The surface of elongation factor 1-beta from Sulfolobales that this nanobody covered was a face of β-strands, largely hydrophobic and bordered by charged side chains and by loops at the two ends of the chain. All structures and binding outcomes described here were obtained by computation, and none was measured.

The target, possibly a single domain of the protein, had the sequence: MTDVLVVLKVFPDSDEVNLDNLYTDISSKLPKEYKIIRKETEPIAFGLNALILYVQMPEQTEGGTDNLEEVVNNIQGVSHAEVVGITRLGF

The starting nanobody (VHH), of 117 residues, was: EVQLVESGGGLVQPGRSLTLSCAASGFTESLIFMGWYRQAPGKQRELVAAILDGSIYSADSVKGRFTISRDNAKNSIYLQMNSLRPEDTALYYCAAVGVSNIDGRYWGQGTQVTVSS

The two are predicted to dock like this:
Amino acid sequence: MTDVLVVLKVFPDSDEVNLDNLYTDISSKLPKEYKIIRKETEPIAFGLNALILYVQMPEQTEGGTDNLEEVVNNIQGVSHAEVVGITRLGF
Amino acid sequence: EVQLVESGGGLVQPGRSLTLSCAASGFTESLIFMGWYRQAPGKQRELVAAILDGSIYSADSVKGRFTISRDNAKNSIYLQMNSLRPEDTALYYCAAVGVSNIDGRYWGQGTQVTVSS
Repeated sequence: MTDVLVVLKVFPDSDEVNLDNLYTDISSKLPKEYKIIRKETEPIAFGLNALILYVQMPEQTEGGTDNLEEVVNNIQGVSHAEVVGITRLGF
Repeated sequence: EVQLVESGGGLVQPGRSLTLSCAASGFTESLIFMGWYRQAPGKQRELVAAILDGSIYSADSVKGRFTISRDNAKNSIYLQMNSLRPEDTALYYCAAVGVSNIDGRYWGQGTQVTVSS
């Protein structure tokens, strides 16, 4: 196994951002080597939730997780996206 | 307290089979990853097989011979080891990763598998 599991926390611009649409948009813009294997939501405030993405990606990805964060941070409706965890699936 | 307990190891002849079990207890979070690692004397620990949120993974050296499975009701994983070879001799460890601390990994104590003629 040569992949890593990355946890990405995505903060929407406002409570008007539809998280299902945001997920679909993110999924469509990521390289196909980055596989979203699980998604969750986490309350931030009344009516506002963060999107939590569990992303499987190659360990040898150029720049590590920088491209993942850059792609998602440039998506309309995203205020901020940050990696909050990473683990190697092998050694 | 959280715990992973392996069982099912032993001494077997080449070509025979064993089933390893790993029971997880005390966990209050979802385990997104559970897997089997092994370590032979003088070698690095290697991943043998794993389940990552329902997707199954096996090392090339054991594909076709070892099958991992999970029983969520018993919070357990199993490794069916067929066509065992002397090279499979190792201490086999169960490992898990929880969703709340992805950087941490839980380990069992290990169960010895010895394949010898």

Residues were numbered sequentially along each chain, not by an antibody scheme. In the starting model, the binder's I32 (CDR1), L52 (CDR2), V99 and I102 (both CDR3) covered strand residues L5, V7, I37, Y54, Q56 and G85 of the target. The binder's D53 formed a salt bridge with target R38, and its Y57 lay against target M1. The C-terminal stretch of the target, I86 to F91, was hydrogen-bonded to binder D103 and R105 and rested against binder F33 and the framework residues Y37, L47 and W107. Each variant carried one replacement in the best design so far and was compared with that design.

The binder replacement I32L likely left complex formation unaffected. Isoleucine had touched L5, I37 and Y54 of the target, and leucine retained L5 and Y54. Elsewhere, binder I102 reached target T87, while contacts with target L89 and F91 were lost. The site apparently tolerated another aliphatic side chain of equal size, but without a gain the starting design was kept.

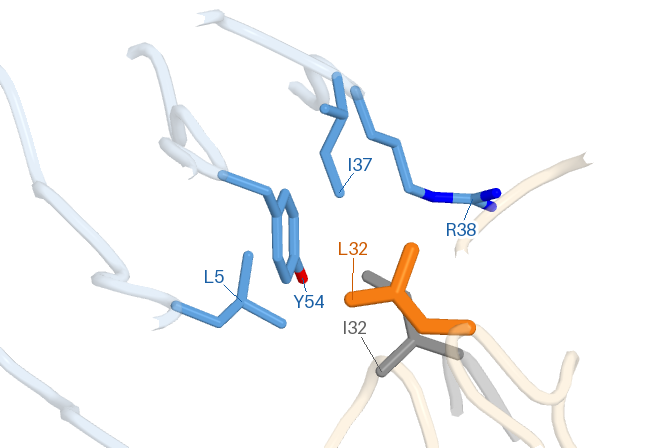
I32L beside target L5, I37 and Y54, with the old side chain in gray, the new one in orange and target residues in blue. In every panel, a dashed line is a polar contact in that particular model; the text goes by what most predictions agree on, which may be fewer bonds.

Where Y57K was made, the predicted affinity slipped. Tyrosine had rested on target M1, whereas the lysine variant could not be placed reliably on the target. A flexible, charged chain may have been a poor substitute for a broad ring beside methionine.

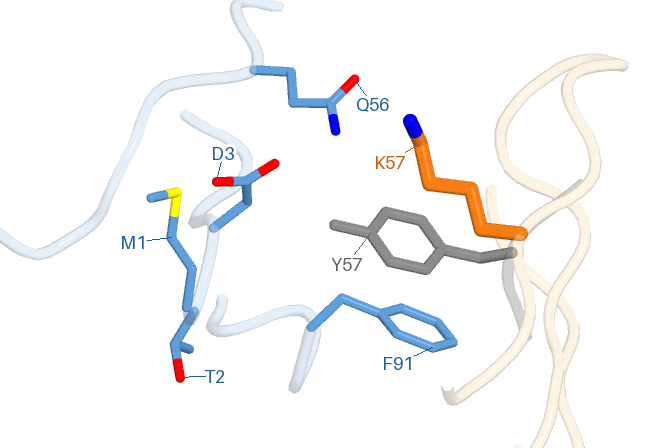
Y57K with target M1, T2, D3, Q56 and F91.

With A50I, the modelled association seemed to deteriorate. This CDR2 alanine had made no lasting contact with the target, and the variant gave no dependable binding geometry. The larger, branched side chain may have crowded its neighbours, although the contacts offered no explanation.

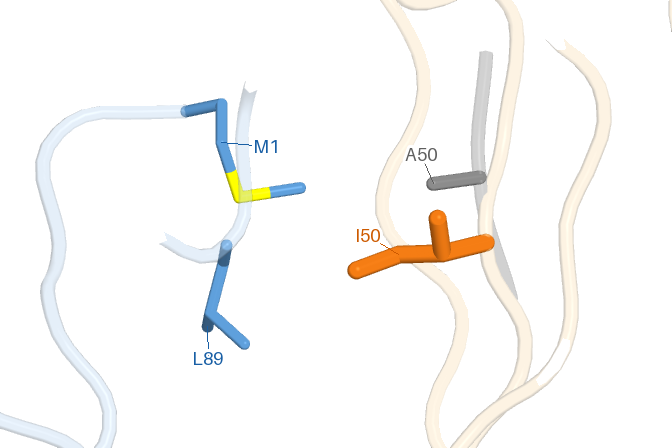
A50I near target M1 and L89.

For R105S, the predicted binding outlook was strongly negative. The CDR3 arginine had hydrogen-bonded to target T87 and the backbone of R88. No trustworthy complex emerged with serine, which was probably too short to span the same distance.

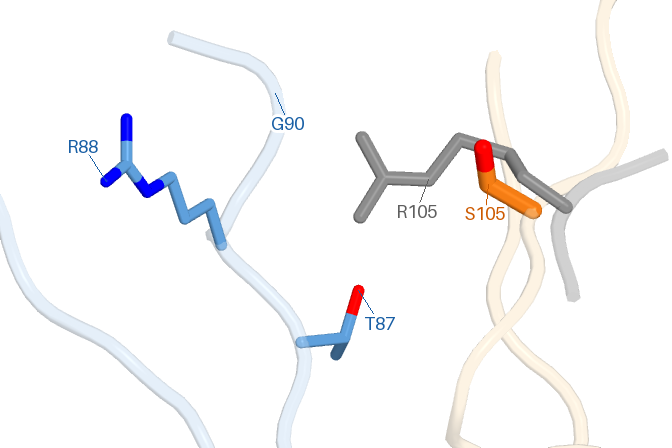
R105S with target T87, R88 and G90.

With R105D, the binder was predicted to bind far less tightly, and its placement was again uncertain. Aspartate is short and normally cannot donate a side-chain hydrogen bond, so it presumably could not reproduce the arginine's bonds to target T87 and R88.

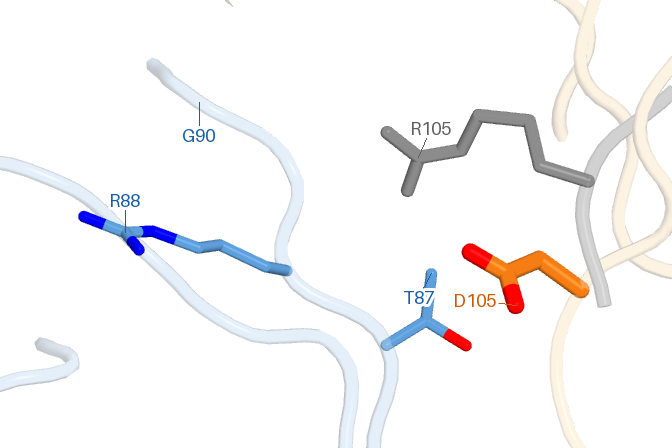
R105D beside target T87, R88 and G90.

For the I32W variant, the computed affinity declined steeply. Isoleucine had fitted against target L5, I37 and Y54, but tryptophan yielded no reliable arrangement. Since leucine had been tolerated, the likely difficulty was the bulk of a rigid indole at a closely packed site.

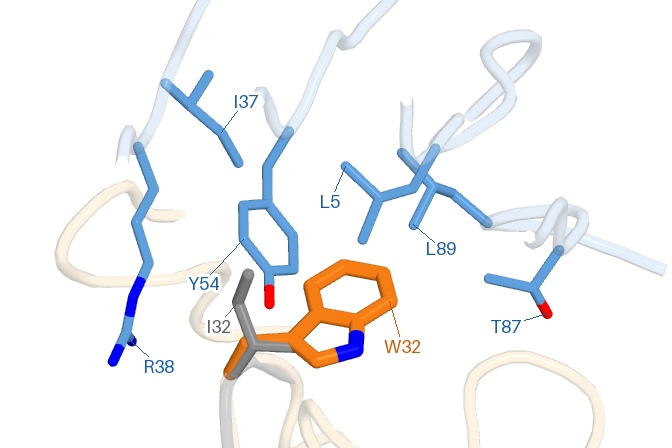
I32W, laid onto the earlier design's pose, among target L5, I37, R38 and Y54.

L52H likely disfavored complex formation. Leucine had lain against target I37, Q56 and L89, and the histidine variant had no well-defined position on the target. A polar imidazole probably suited these mostly aliphatic surroundings less well.

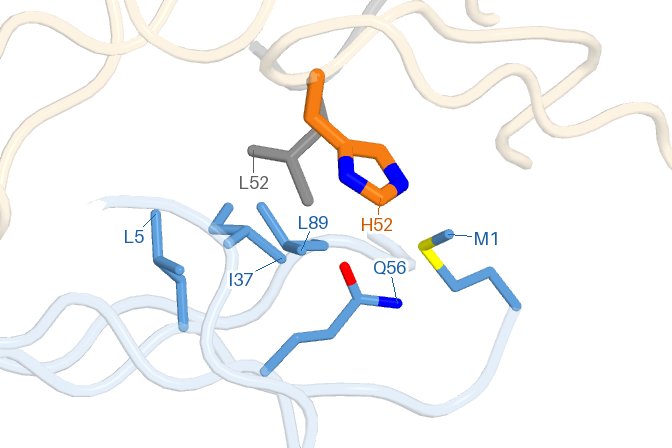
L52H with target residues including I37, Q56 and L89.

Where Y57R was introduced, the expected affinity fell. As with lysine, no dependable complex was obtained. Even the flat guanidinium group of arginine apparently could not stand in for the tyrosine ring against target M1.

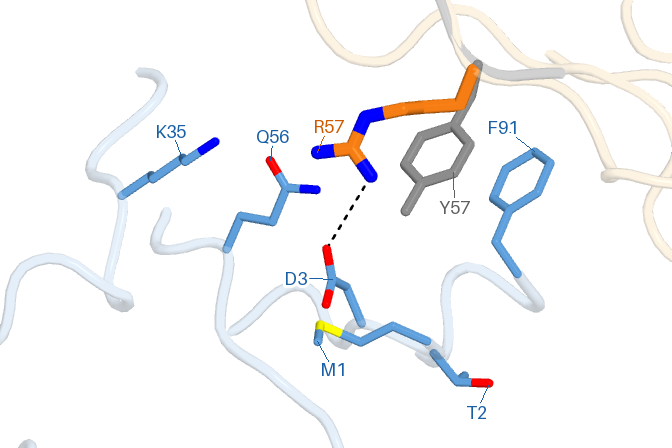
Y57R near target M1, D3, K35 and Q56.

With D103N, the modelled association seemed to hold. Asparagine preserved the aspartate's hydrogen bond to the backbone of target I86, and binder F33 gained a contact with target F91. The negative charge thus appeared dispensable, but the replacement was not carried forward.

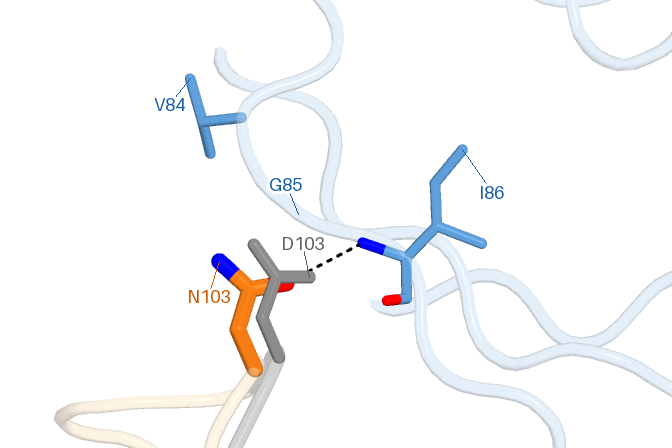
D103N alongside target V84, G85 and I86.

The binding outlook for S100R was likely positive, and this variant became the best design so far. Neither serine nor arginine at this CDR3 position engaged the target consistently. Elsewhere, target F91 left binder Y37 and met F33, L47 and L52, while binder F33 lost target L89. The benefit may have been indirect, through loop conformation or overall charge, but the contacts did not establish a cause.

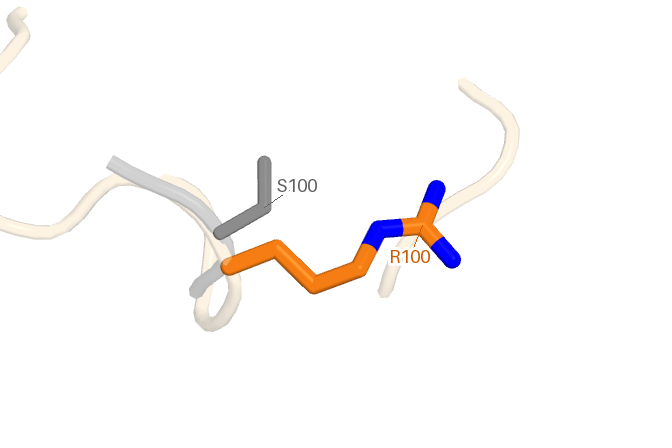
S100R, with no target residue close enough to be drawn.

With Y57Q, the binder, now carrying R100, was predicted to bind less tightly. In this background tyrosine had rested on target F91, whereas glutamine only grazed target Q56. Binder F33 and L52 also lost F91, and a hydrogen bond from binder S30 to target R38 disappeared. The loss with a neutral side chain suggested that the missing ring, and not just added charge, had mattered in the earlier variants here.

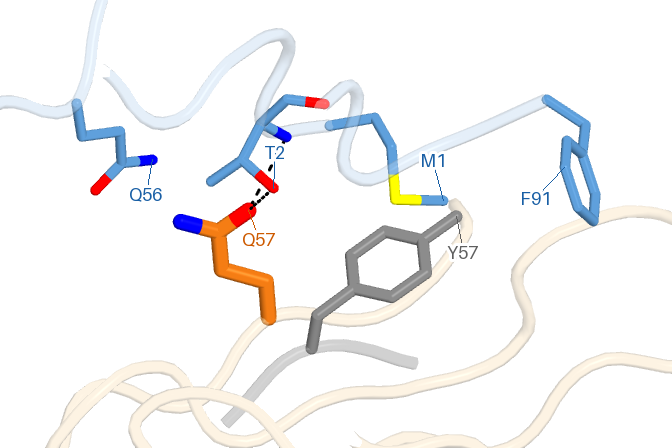
Y57Q with target M1, T2, Q56 and F91.

For the R105E variant, the predicted affinity dropped sharply, and no credible complex was found. Glutamate reaches further than aspartate, yet it likewise lacks the donors that arginine offered to target T87 and the R88 backbone. Because neutral serine had also been costly, loss of these bonds was a better common explanation than charge reversal alone.

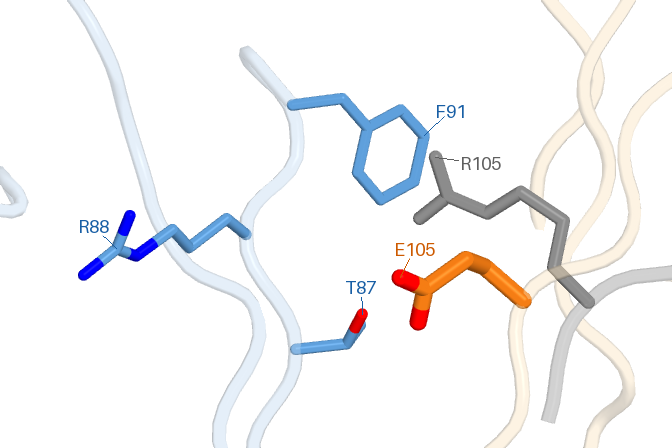
R105E near target T87, R88 and F91.

I102F likely disfavored formation of the complex. Phenylalanine kept the isoleucine's contacts with target L5, V7, G85 and T87 and added V6, Y54 and I86. New hydrogen bonds formed to the target's C-terminal backbone, but binder S30 lost target R38, and binder F33 and L47 lost target F91. The ring may have shifted the binder on the strands; touching more residues did not amount to a better fit.

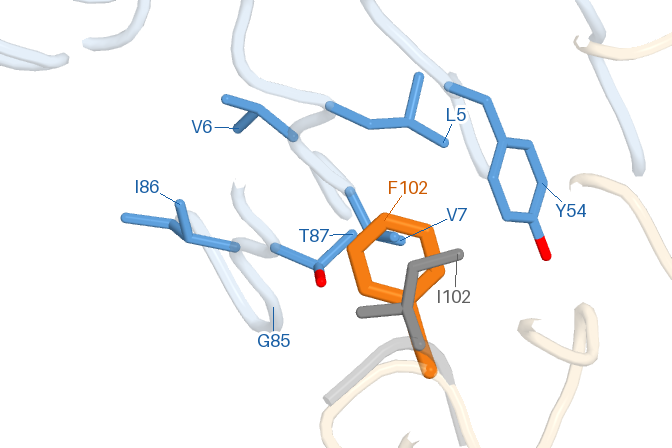
I102F against target L5, V6, V7, Y54 and G85 to T87.

Where V99W was made, the computed affinity slipped. Like valine, tryptophan lay against target R38 and Y54 and bonded to Y54 through its backbone. The added bulk found no new partner and may have disturbed its neighbours, since binder S30 and I32 both lost contact with R38.

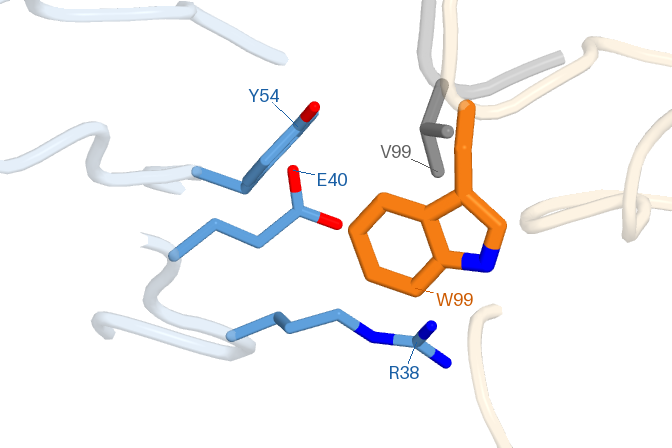
V99W beside target R38, E40 and Y54.

With L52I, the modelled association seemed to improve, and the replacement was retained alongside S100R. Leucine had contacted target I37, L89 and F91, whereas isoleucine lay against M1. Binder F33 returned from target F91 to L89, and binder Y37 regained F91 and formed a hydrogen bond to the L89 backbone. Moving the side-chain branch may have seated the target's two ends better, outweighing the lost contacts of binder S30 and L47.

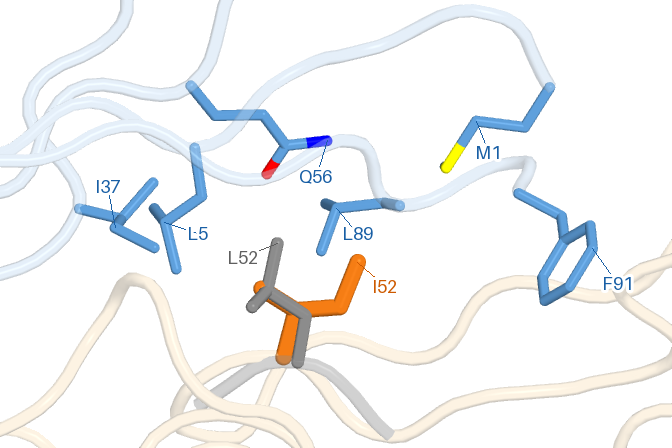
L52I among target M1, I37, Q56, L89 and F91.

For S58Y, the binding outlook was likely neutral. Neither side chain at this CDR2 position made persistent contact with the target. Binder R105 gained a hydrogen bond to the backbone of target F91, while binder R45 and W107 lost their packing against that residue. These changes may have offset each other, and serine was kept.

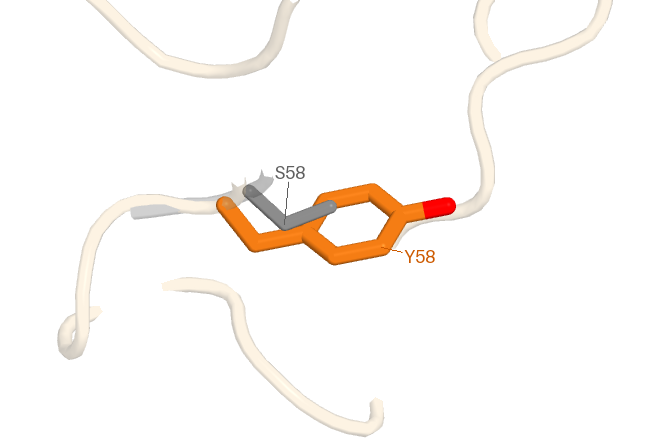
S58Y, with no target residue near enough to be shown.

With V97I, the binder appeared in the predictions to bind more tightly, giving a new best design so far. Valine had made no steady contact, whereas isoleucine lightly brushed target T87 and L89, with no contacts changing elsewhere. Its extra carbon may have filled a small gap between CDR3 and the target, although such light contact left this uncertain.

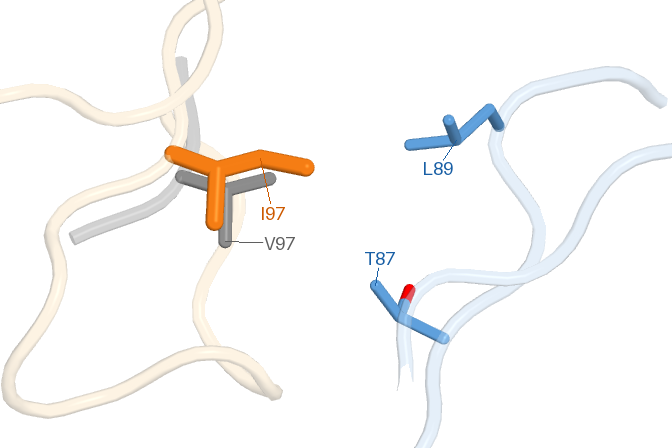
V97I next to target T87 and L89.

For the Y57L variant, the predicted affinity declined severely. Tyrosine had by now both packed against target M1 and hydrogen-bonded to its backbone, and leucine kept only the packing. Binder I52 moved from target M1 to I37, and binder D53 lost its packing against target R38. Hydrophobicity alone therefore seemed insufficient, consistent with a need for tyrosine's ring, perhaps together with its hydroxyl.

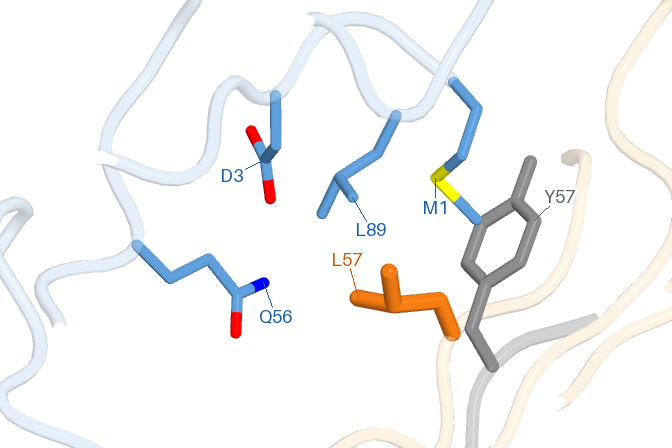
Y57L with target M1, D3, Q56 and L89.

The best design overall was S100R+L52I+V97I, which had a confidently modelled interface and was predicted to bind far better than the starting nanobody.

Its sequence was: EVQLVESGGGLVQPGRSLTLSCAASGFTESLIFMGWYRQAPGKQRELVAAIIDGSIYSADSVKGRFTISRDNAKNSIYLQMNSLRPEDTALYYCAAIGVRNIDGRYWGQGTQVTVSS

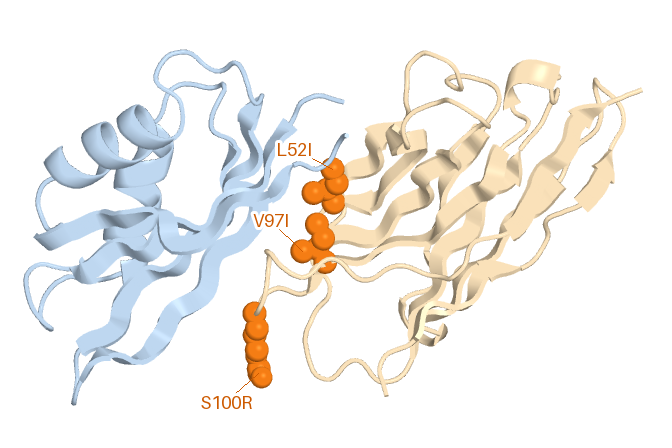
The whole final complex, with the target in pale blue, the binder in pale orange and the side chains of S100R, L52I and V97I as orange spheres.

Taken together, the predictions favored a binder that covered the target's strands with aliphatic side chains of moderate size. Binder I32 (or leucine), V99 and I102 carried the patch around target L5, V7 and Y54, and a large aromatic residue was unfavorable at each position. Isoleucine was preferred at binder position 52, against target M1 and Q56, and at position 97, near target T87 and L89. Arginine was favored at position 100 without any steady contact. Binder F33, Y37, L47 and W107 held the target's ends, and D53 paired with target R38, although none of these was varied.

The predictions were most consistent in favoring arginine at binder position 105, bonded to target T87 and the R88 backbone, and tyrosine at position 57, packed against and bonded to target M1. Every replacement tried at these two positions was unfavorable, whereas asparagine at 103 and tyrosine at 58 were tolerated. The other changes to avoid were isoleucine at 50, histidine at 52 and aromatic bulk over the strands, where the predictions favored a close fit over a larger side chain.